# A nanobody against the Moorellaceae UPF0033 domain

A proline, just after a cysteine-bearing loop, begins the helix that this nanobody recognizes on a UPF0033 domain-containing protein from Moorellaceae. All structures here, and every gain or loss in binding, are computational estimates rather than measurements.

Target: MAVYRLDTCGEMCPIPIVRTKVKLKELQPGDLLIVTSDHSCTSRSLAETVQKMGHRVEVREVAHGVWEVVIEKV

Starting nanobody: EVQLVESGGGLVQAGGSLRLSCVASGIDISDHVLAWYRQPPGNERDWVATIDGDELTYADSVKGRFTVSRDNAKNTLYLQMNSLEPEDTATYYCWDVNDEIWGQGTLVTVSS

Computed backbone of the complex, before any changes:
């Protein structure tokens, strides 16, 4: 299990989602990808998209206006 | 060296059309996710369109007017821009999402 990080602060939909999908293709089942965003709408849309892909996802606010979308590749 | 080079920009009248090209060298982009951005004068860079395999997505402001496509044999990404408006005036950039590489940009000026 490896942990990867992707910083998408300053980016708006759909780019954080697209970058996440690209990165997930490079990971192995059981790996974690932590995507940071400063837009709550983007973090919610990303979580929904990733969950539809079948991966586990959790969204947490780690600072004022900064969210982490924690994705476990399944 | 890996490079993306945009071309096809220029001055065009409102209502006109332009086709932008983005040629990749040093990498094969046929299975990559690619995007177009634009930076209007004095403003930040805005997303325009993305191509991910057969999935095409567009910003609301360009839907129905712009079409993104690629020609894998030429290792080239295209942006067909129709029904151009003065608000489309910007420097247009291509972006390779996989390699996180930007092109140098091509200026499009739309006069009213």
């Amino acid at each position: 299990m490896a942990v990867y990080r992707l910083d998408t602060c300053g980016e708006m939909c759909p780019i954080p989602i697209v970058r996440t999908k690209v990165k997930l293709k490079e990971l192995q089942p059981g790996d974690l990808l932590i995507v940071t965003s400063d837009h709550s709408c983007t973090s919610r849309s990303l979580a929904e998209t990733v969950q539809k892909m079948g991966h586990r996802v959790e969204v947490r606010e780690v600072a004022h206006g900064v969210w982490e979308v924690v994705i476990e590749k399944v | 060296e890996v490079q993306l080079v945009e071309s096809g920009g220029g001055l065009v009248q409102a209502g006109g059309s332009l086709r932008l090209s983005c040629v990749a060298s040093g990498i094969d982009i046929s299975d990559h996710v690619l995007a177009w951005y634009r930076q209007p004068p004095g403003n930040e860079r805005d997303w325009v369109a993305t191509i991910d395999g057969d999935e095409l997505t567009y910003a609301d402001s360009v839907k129905g007017r712009f079409t993104v496509s690629r020609d894998n044999a030429k290792n080239t990404l295209y942006l067909q821009m129709n029904s151009l408006e003065p608000e489309d005036t910007a420097t247009y950039y291509c972006w390779d999402v996989n390699d996180e590489i930007w092109g140098q940009g091509t200026l499009v000026t739309v006069s009213s």

Numbering is sequential along each chain, without an antibody scheme. The target helix presents nonpolar Pro14, Ile15, Val18 and Val22 beside positively charged Arg19 and Lys21. In the starting binder, framework Trp47 covers Pro14 and Ile15, and Tyr37 meets Ile15. Val33, Thr50, Val97 and Asn98 lie against the target valines. Asp52 and Glu55 form salt bridges with Lys21, and Glu100 with Arg19.

Changes are to the binder, and each variant is built on and compared with the incumbent, the best design so far.

## Around target Val18 and Val22

Asp52Gln + Asn98Phe is predicted to destabilize the complex. Gln52 in CDR2 lacks the charge that paired with target Lys21, while Phe98 in CDR3 brings a large ring where asparagine met Val22. No reliable pose emerges, and either change could be responsible.

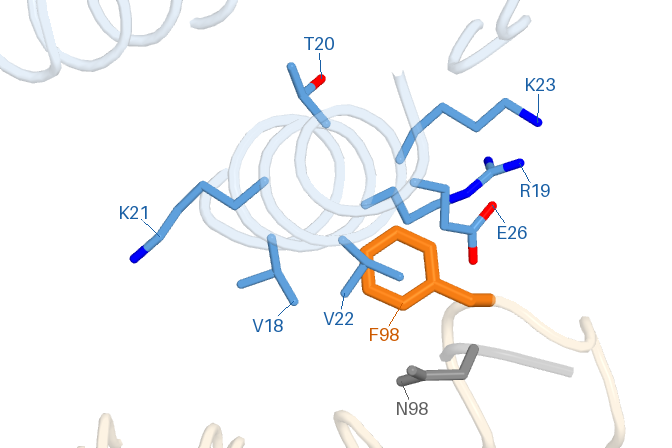
Asn98Phe near target Val22, overlaid on the earlier pose, with the old side chain gray, the new one orange and target residues blue. Throughout, dashed lines are the polar contacts of just the one model drawn; the text counts only contacts that most of the models share.

With Val33Ser, predicted affinity is higher, and this becomes the incumbent. Valine at this CDR1 position rested on target Val18 and Val22, which serine only grazes. Meanwhile binder Asp52 gains contact with Val18, and Thr57 with Pro14. The smaller side chain may let CDR2 settle closer to the helix.

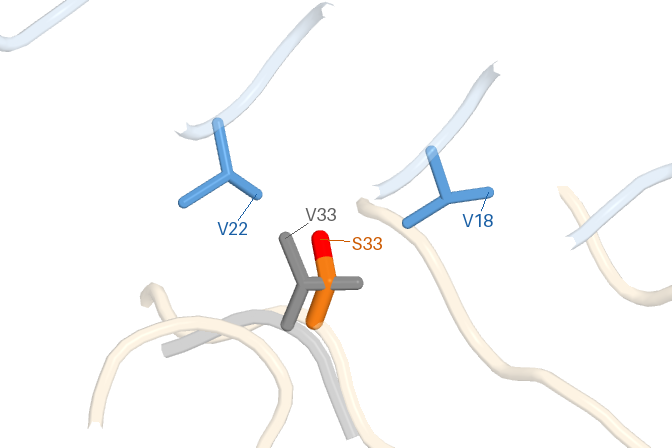
Val33Ser beside target Val18 and Val22.

Trp95Gln + Val97Trp + Glu100Asp is expected to be a much weaker binder. In CDR3, Trp95 lay against target Arg19, Val97 against Val18, Arg19 and Val22, and Glu100 only brushed Arg19. The variant cannot be placed reliably. Losing one large ring and inserting another at the center may upset the loop's fit.

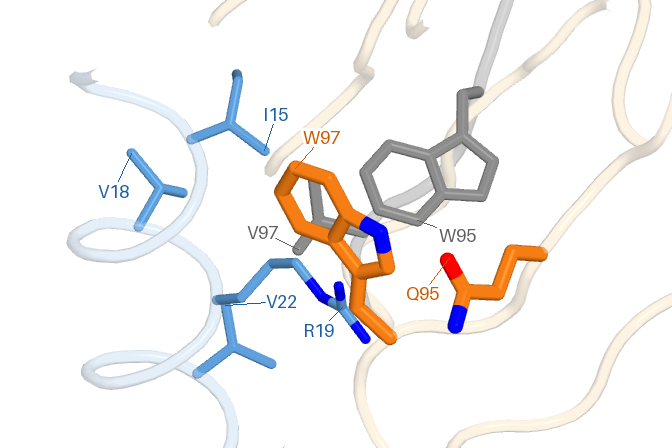
Val97Trp and Trp95Gln with target Ile15, Val18, Arg19 and Val22.

For Thr57Ser + Val97Phe, predicted binding is improved, and both changes are kept. Ser57 in CDR2 preserves the contact with target Pro14. Phe97 retains Val18 and Arg19 and trades Val22 for Ile15, while binder Trp95 loses Arg19. A flat nonpolar ring plausibly suits these aliphatic side chains, including the arginine's stem, though its contribution is not isolated.

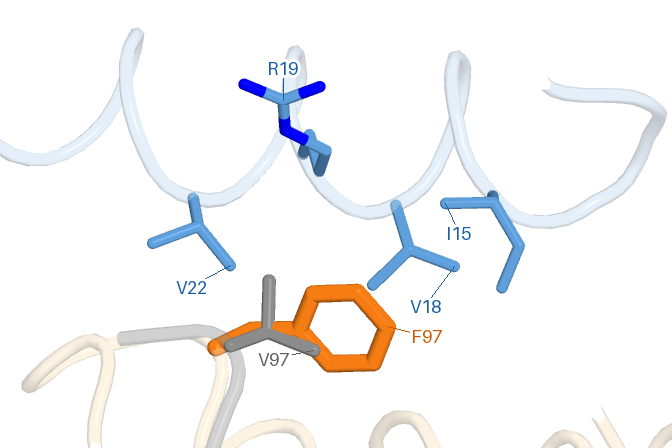
Val97Phe among target Ile15, Val18, Arg19 and Val22.

## Target Lys21 and the adjoining nonpolar face

Ser33Ala + Asp52Thr has a strongly negative predicted effect. Alanine removes the hydroxyl near the target valines, and threonine removes the carboxylate that paired with Lys21. The lost charge is a reasonable suspect, but there is no dependable pose to examine.

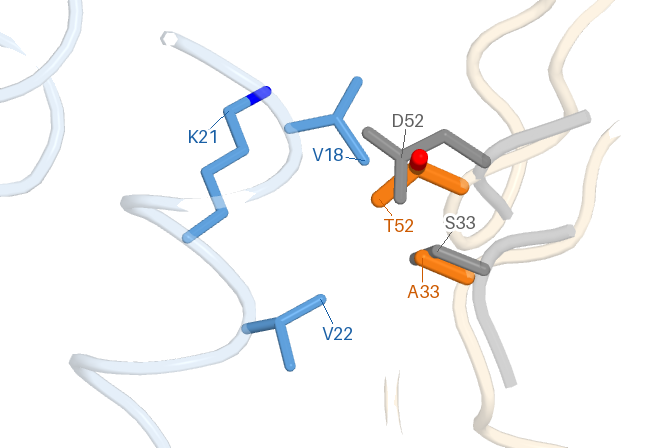
Asp52Thr and Ser33Ala near target Val18, Lys21 and Val22.

Predicted affinity is far lower for Ser33Arg + Thr50Leu + Phe97Tyr. Ser33 and CDR2's Thr50 had only marginal contacts, both including target Val18, and each grows. Arginine also brings positive charge toward a basic helix, and tyrosine adds a hydroxyl to the ring covering Ile15 and Val18. The binding geometry is left unresolved.

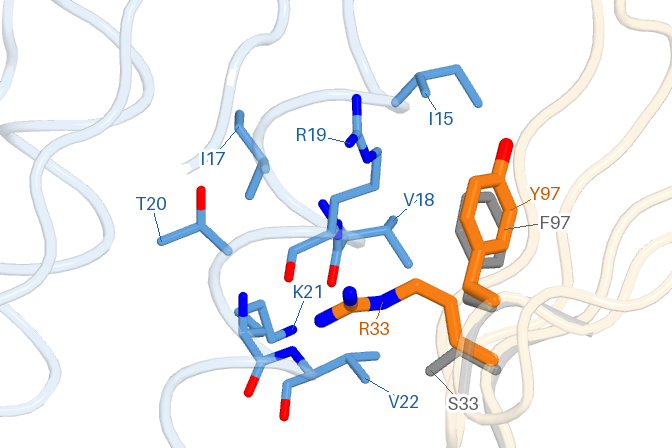
Phe97Tyr and Ser33Arg, overlaid on the earlier pose, near target Ile15, Val18, Arg19 and Val22.

Asp31Tyr + Glu55Met is expected to be a weaker binder. Tyr31 in CDR1 skims target Lys25, just as aspartate did. Met55 in CDR2 gives up the salt bridge to Lys21 and finds no lasting contact. Removing two acids near target lysines may cost attraction with nothing gained in return.

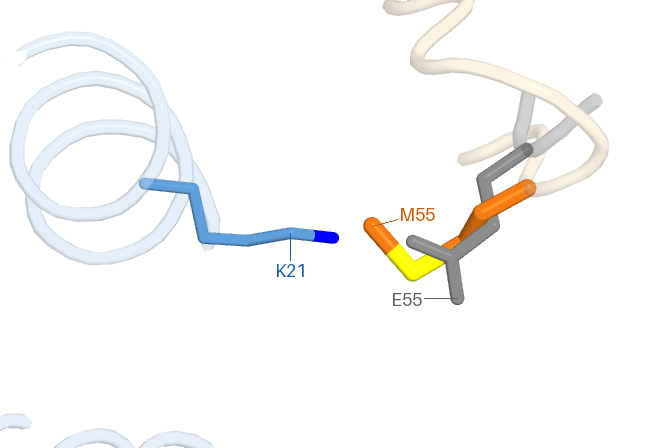
Glu55Met beside target Lys21.

Ser33Val + Phe97Val is predicted to destabilize the complex greatly. The restored valines both meet target Val18 and Val22, and binder Tyr37 regains Ile15. However, position 97 no longer reaches Ile15, and Asp52 loses Val18. This supports the serine and phenylalanine as a pair, without separating their effects.

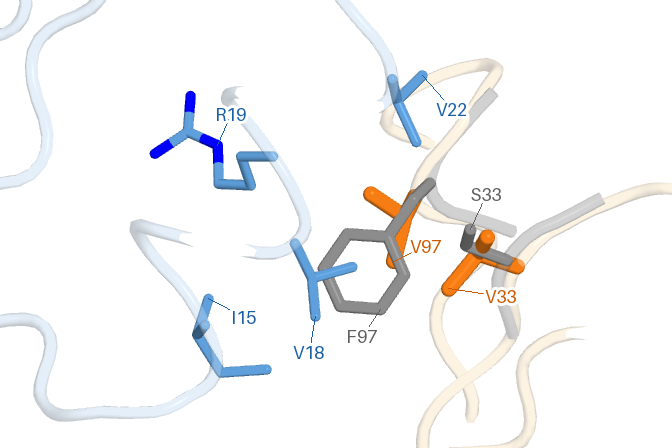
Phe97Val and Ser33Val with target Ile15, Val18, Arg19 and Val22.

With Asp31Ile + Asp52Gly, predicted binding is sharply reduced. The nanobody adopts a different pose. Ile31, no longer near target Lys25, makes a backbone hydrogen bond to Ser45 and leans on Glu48. Gly52 has only a faint contact with Cys13 in place of Val18 and Lys21, suggesting that the original site has lost an anchor.

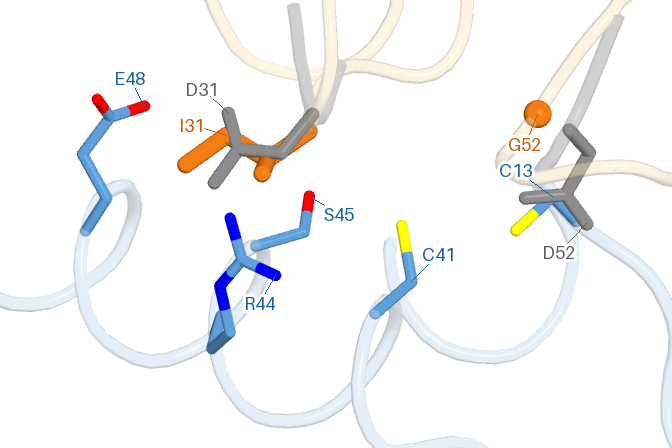
Asp31Ile and Asp52Gly near target Cys13, Ser45 and Glu48, with the old binder overlaid on the new pose.

## CDR side chains over target Val18

The predicted effect of Ser33Met + Thr50Tyr + Asn98Tyr is strongly negative. Ser33 and Thr50 sat lightly over target Val18, and Asn98 lay against Val22. All three become much bulkier, which may crowd the helix, but no trustworthy pose is available to confirm it.

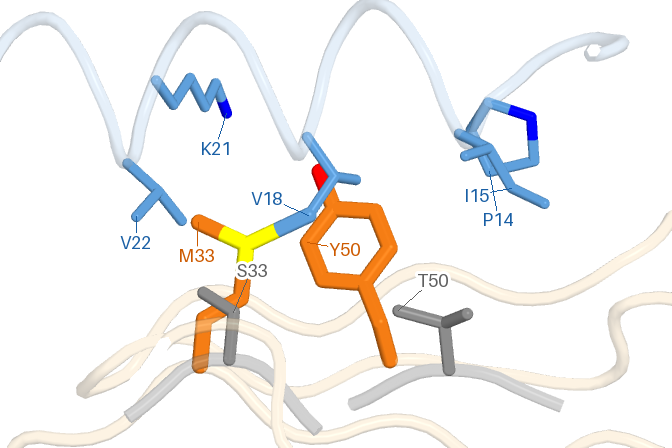
Thr50Tyr and Ser33Met near target Pro14, Ile15, Val18 and Val22.

Asp31Ala + Ser33Glu + Ser57Ala gives much lower predicted affinity. The alanines remove an acid near target Lys25 and a hydroxyl beside Pro14. Glu33 would bring charge next to nonpolar Val18 and Val22, a likely mismatch, although the model settles on no clear arrangement.

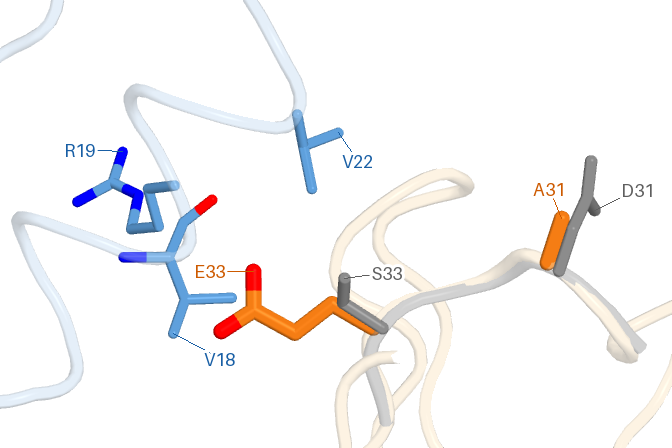
Ser33Glu and Asp31Ala, overlaid on the earlier pose, near target Val18, Arg19 and Val22.

Asp52Gly alone is predicted to destabilize the complex severely. Glycine has no side chain to rest on target Val18 or pair with Lys21, and no convincing pose remains. This isolates position 52 as important, probably through those contacts, though glycine may also loosen CDR2.

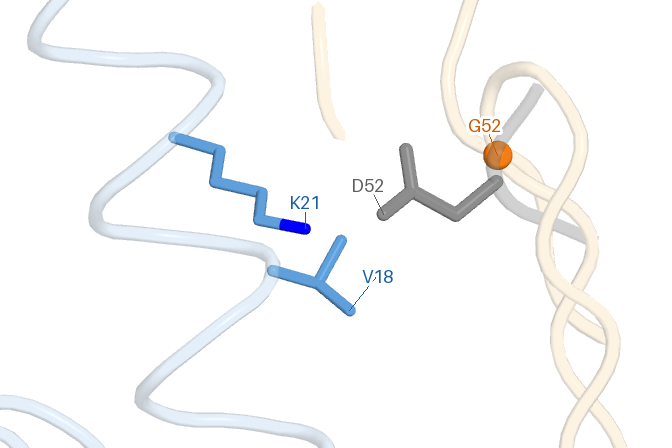
Asp52Gly beside target Val18 and Lys21.

Ser33Gly is expected to be a far weaker binder. Serine lightly touched target Val18 and Val22, whereas glycine brushes only Val18. So small a contact difference does not explain the loss. Added flexibility in CDR1 is one possibility.

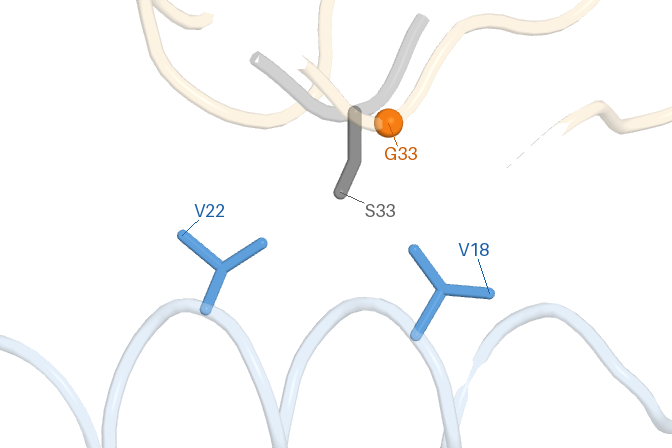
Ser33Gly beside target Val18 and Val22.

Predicted binding is greatly reduced by Asp31Gln + Thr50Glu + Phe97Leu. Gln31 neutralizes an acid near target Lys25, Glu50 puts charge by nonpolar Pro14, Ile15 and Val18, and Leu97 removes the ring spanning Ile15 to Arg19. With the pose uncertain, the cause cannot be assigned.

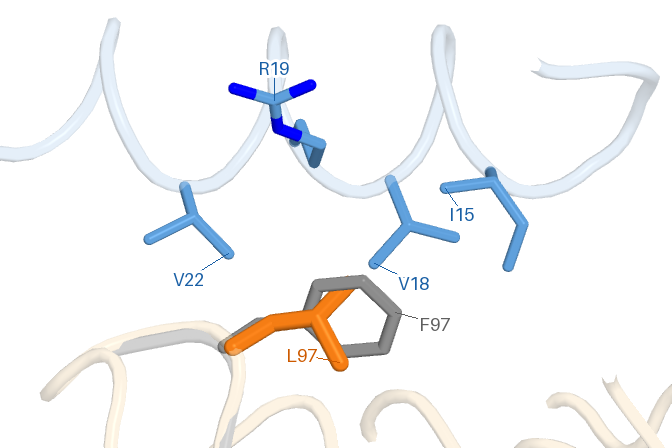
Phe97Leu, overlaid on the earlier pose, near target Ile15, Val18, Arg19 and Val22.

## The CDR2 side of the interface

For Thr50Ile + Asp52Glu + Glu55Leu, predicted affinity is far higher, and all three changes enter the incumbent. Ile50 sits firmly against target Val18, which threonine only skimmed. Glu52 keeps both the Val18 contact and the Lys21 salt bridge, while Leu55 gives up its bridge and just brushes Lys21. Better nonpolar packing and a longer acid at 52 may make the charge at 55 dispensable, but the changes are not tested separately.

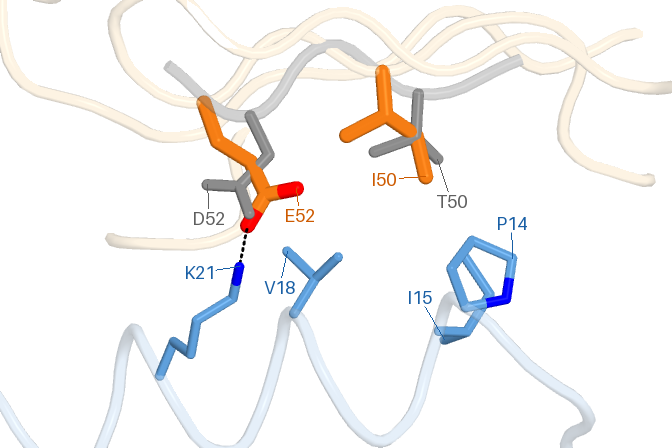
Asp52Glu and Thr50Ile with target Pro14, Ile15, Val18 and Lys21.

Ser33Val + Glu52Arg + Asn98Lys has a large negative predicted effect. The pose shifts: Val33 only grazes target Val18, Arg52 leaves Val18 and Lys21 for Pro14, and Lys98 leaves Val22 for a slight contact with Lys21. Replacing a salt bridge with like charges plausibly drives the rearrangement.

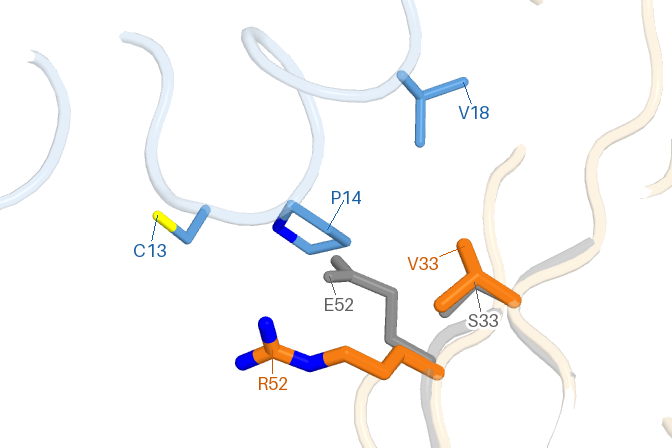
Glu52Arg and Ser33Val near target Cys13, Pro14 and Val18, with the old binder overlaid on the new pose.

## The complete interface

The best design carries Val33Ser + Thr50Ile + Asp52Glu + Glu55Leu + Thr57Ser + Val97Phe. Its interface is modelled with confidence, and it is expected to be a much stronger binder than the starting nanobody.

Final nanobody: EVQLVESGGGLVQAGGSLRLSCVASGIDISDHSLAWYRQPPGNERDWVAIIEGDLLSYADSVKGRFTVSRDNAKNTLYLQMNSLEPEDTATYYCWDFNDEIWGQGTLVTVSS

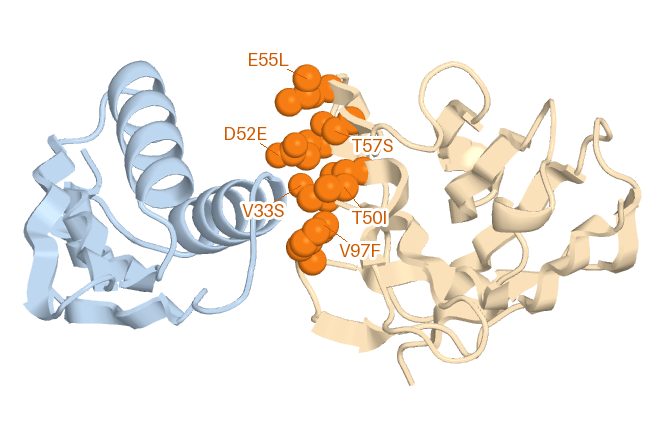
The final complex, with the target pale blue, the binder pale orange and side chains that differ from the start as orange spheres.

The predictions favor nonpolar cover for the target helix, with an acid beside it. Binder Trp47, never varied, covers Pro14 and Ile15. Ile50 rests on Val18, Phe97 spans Ile15, Val18 and Arg19, and Asn98 meets Val22. Position 52 favors aspartate or glutamate, reaching both Val18 and Lys21, while position 55 can do without a charge in the final setting. At position 33, serine is preferred to both valine and glycine.

The clearest things to avoid are glycine at 33 or 52. Combined changes also argue, less directly, against other non-acidic residues at 52, bulky or charged residues at 33 and 98, tyrosine or glutamate at 50, and replacing Phe97.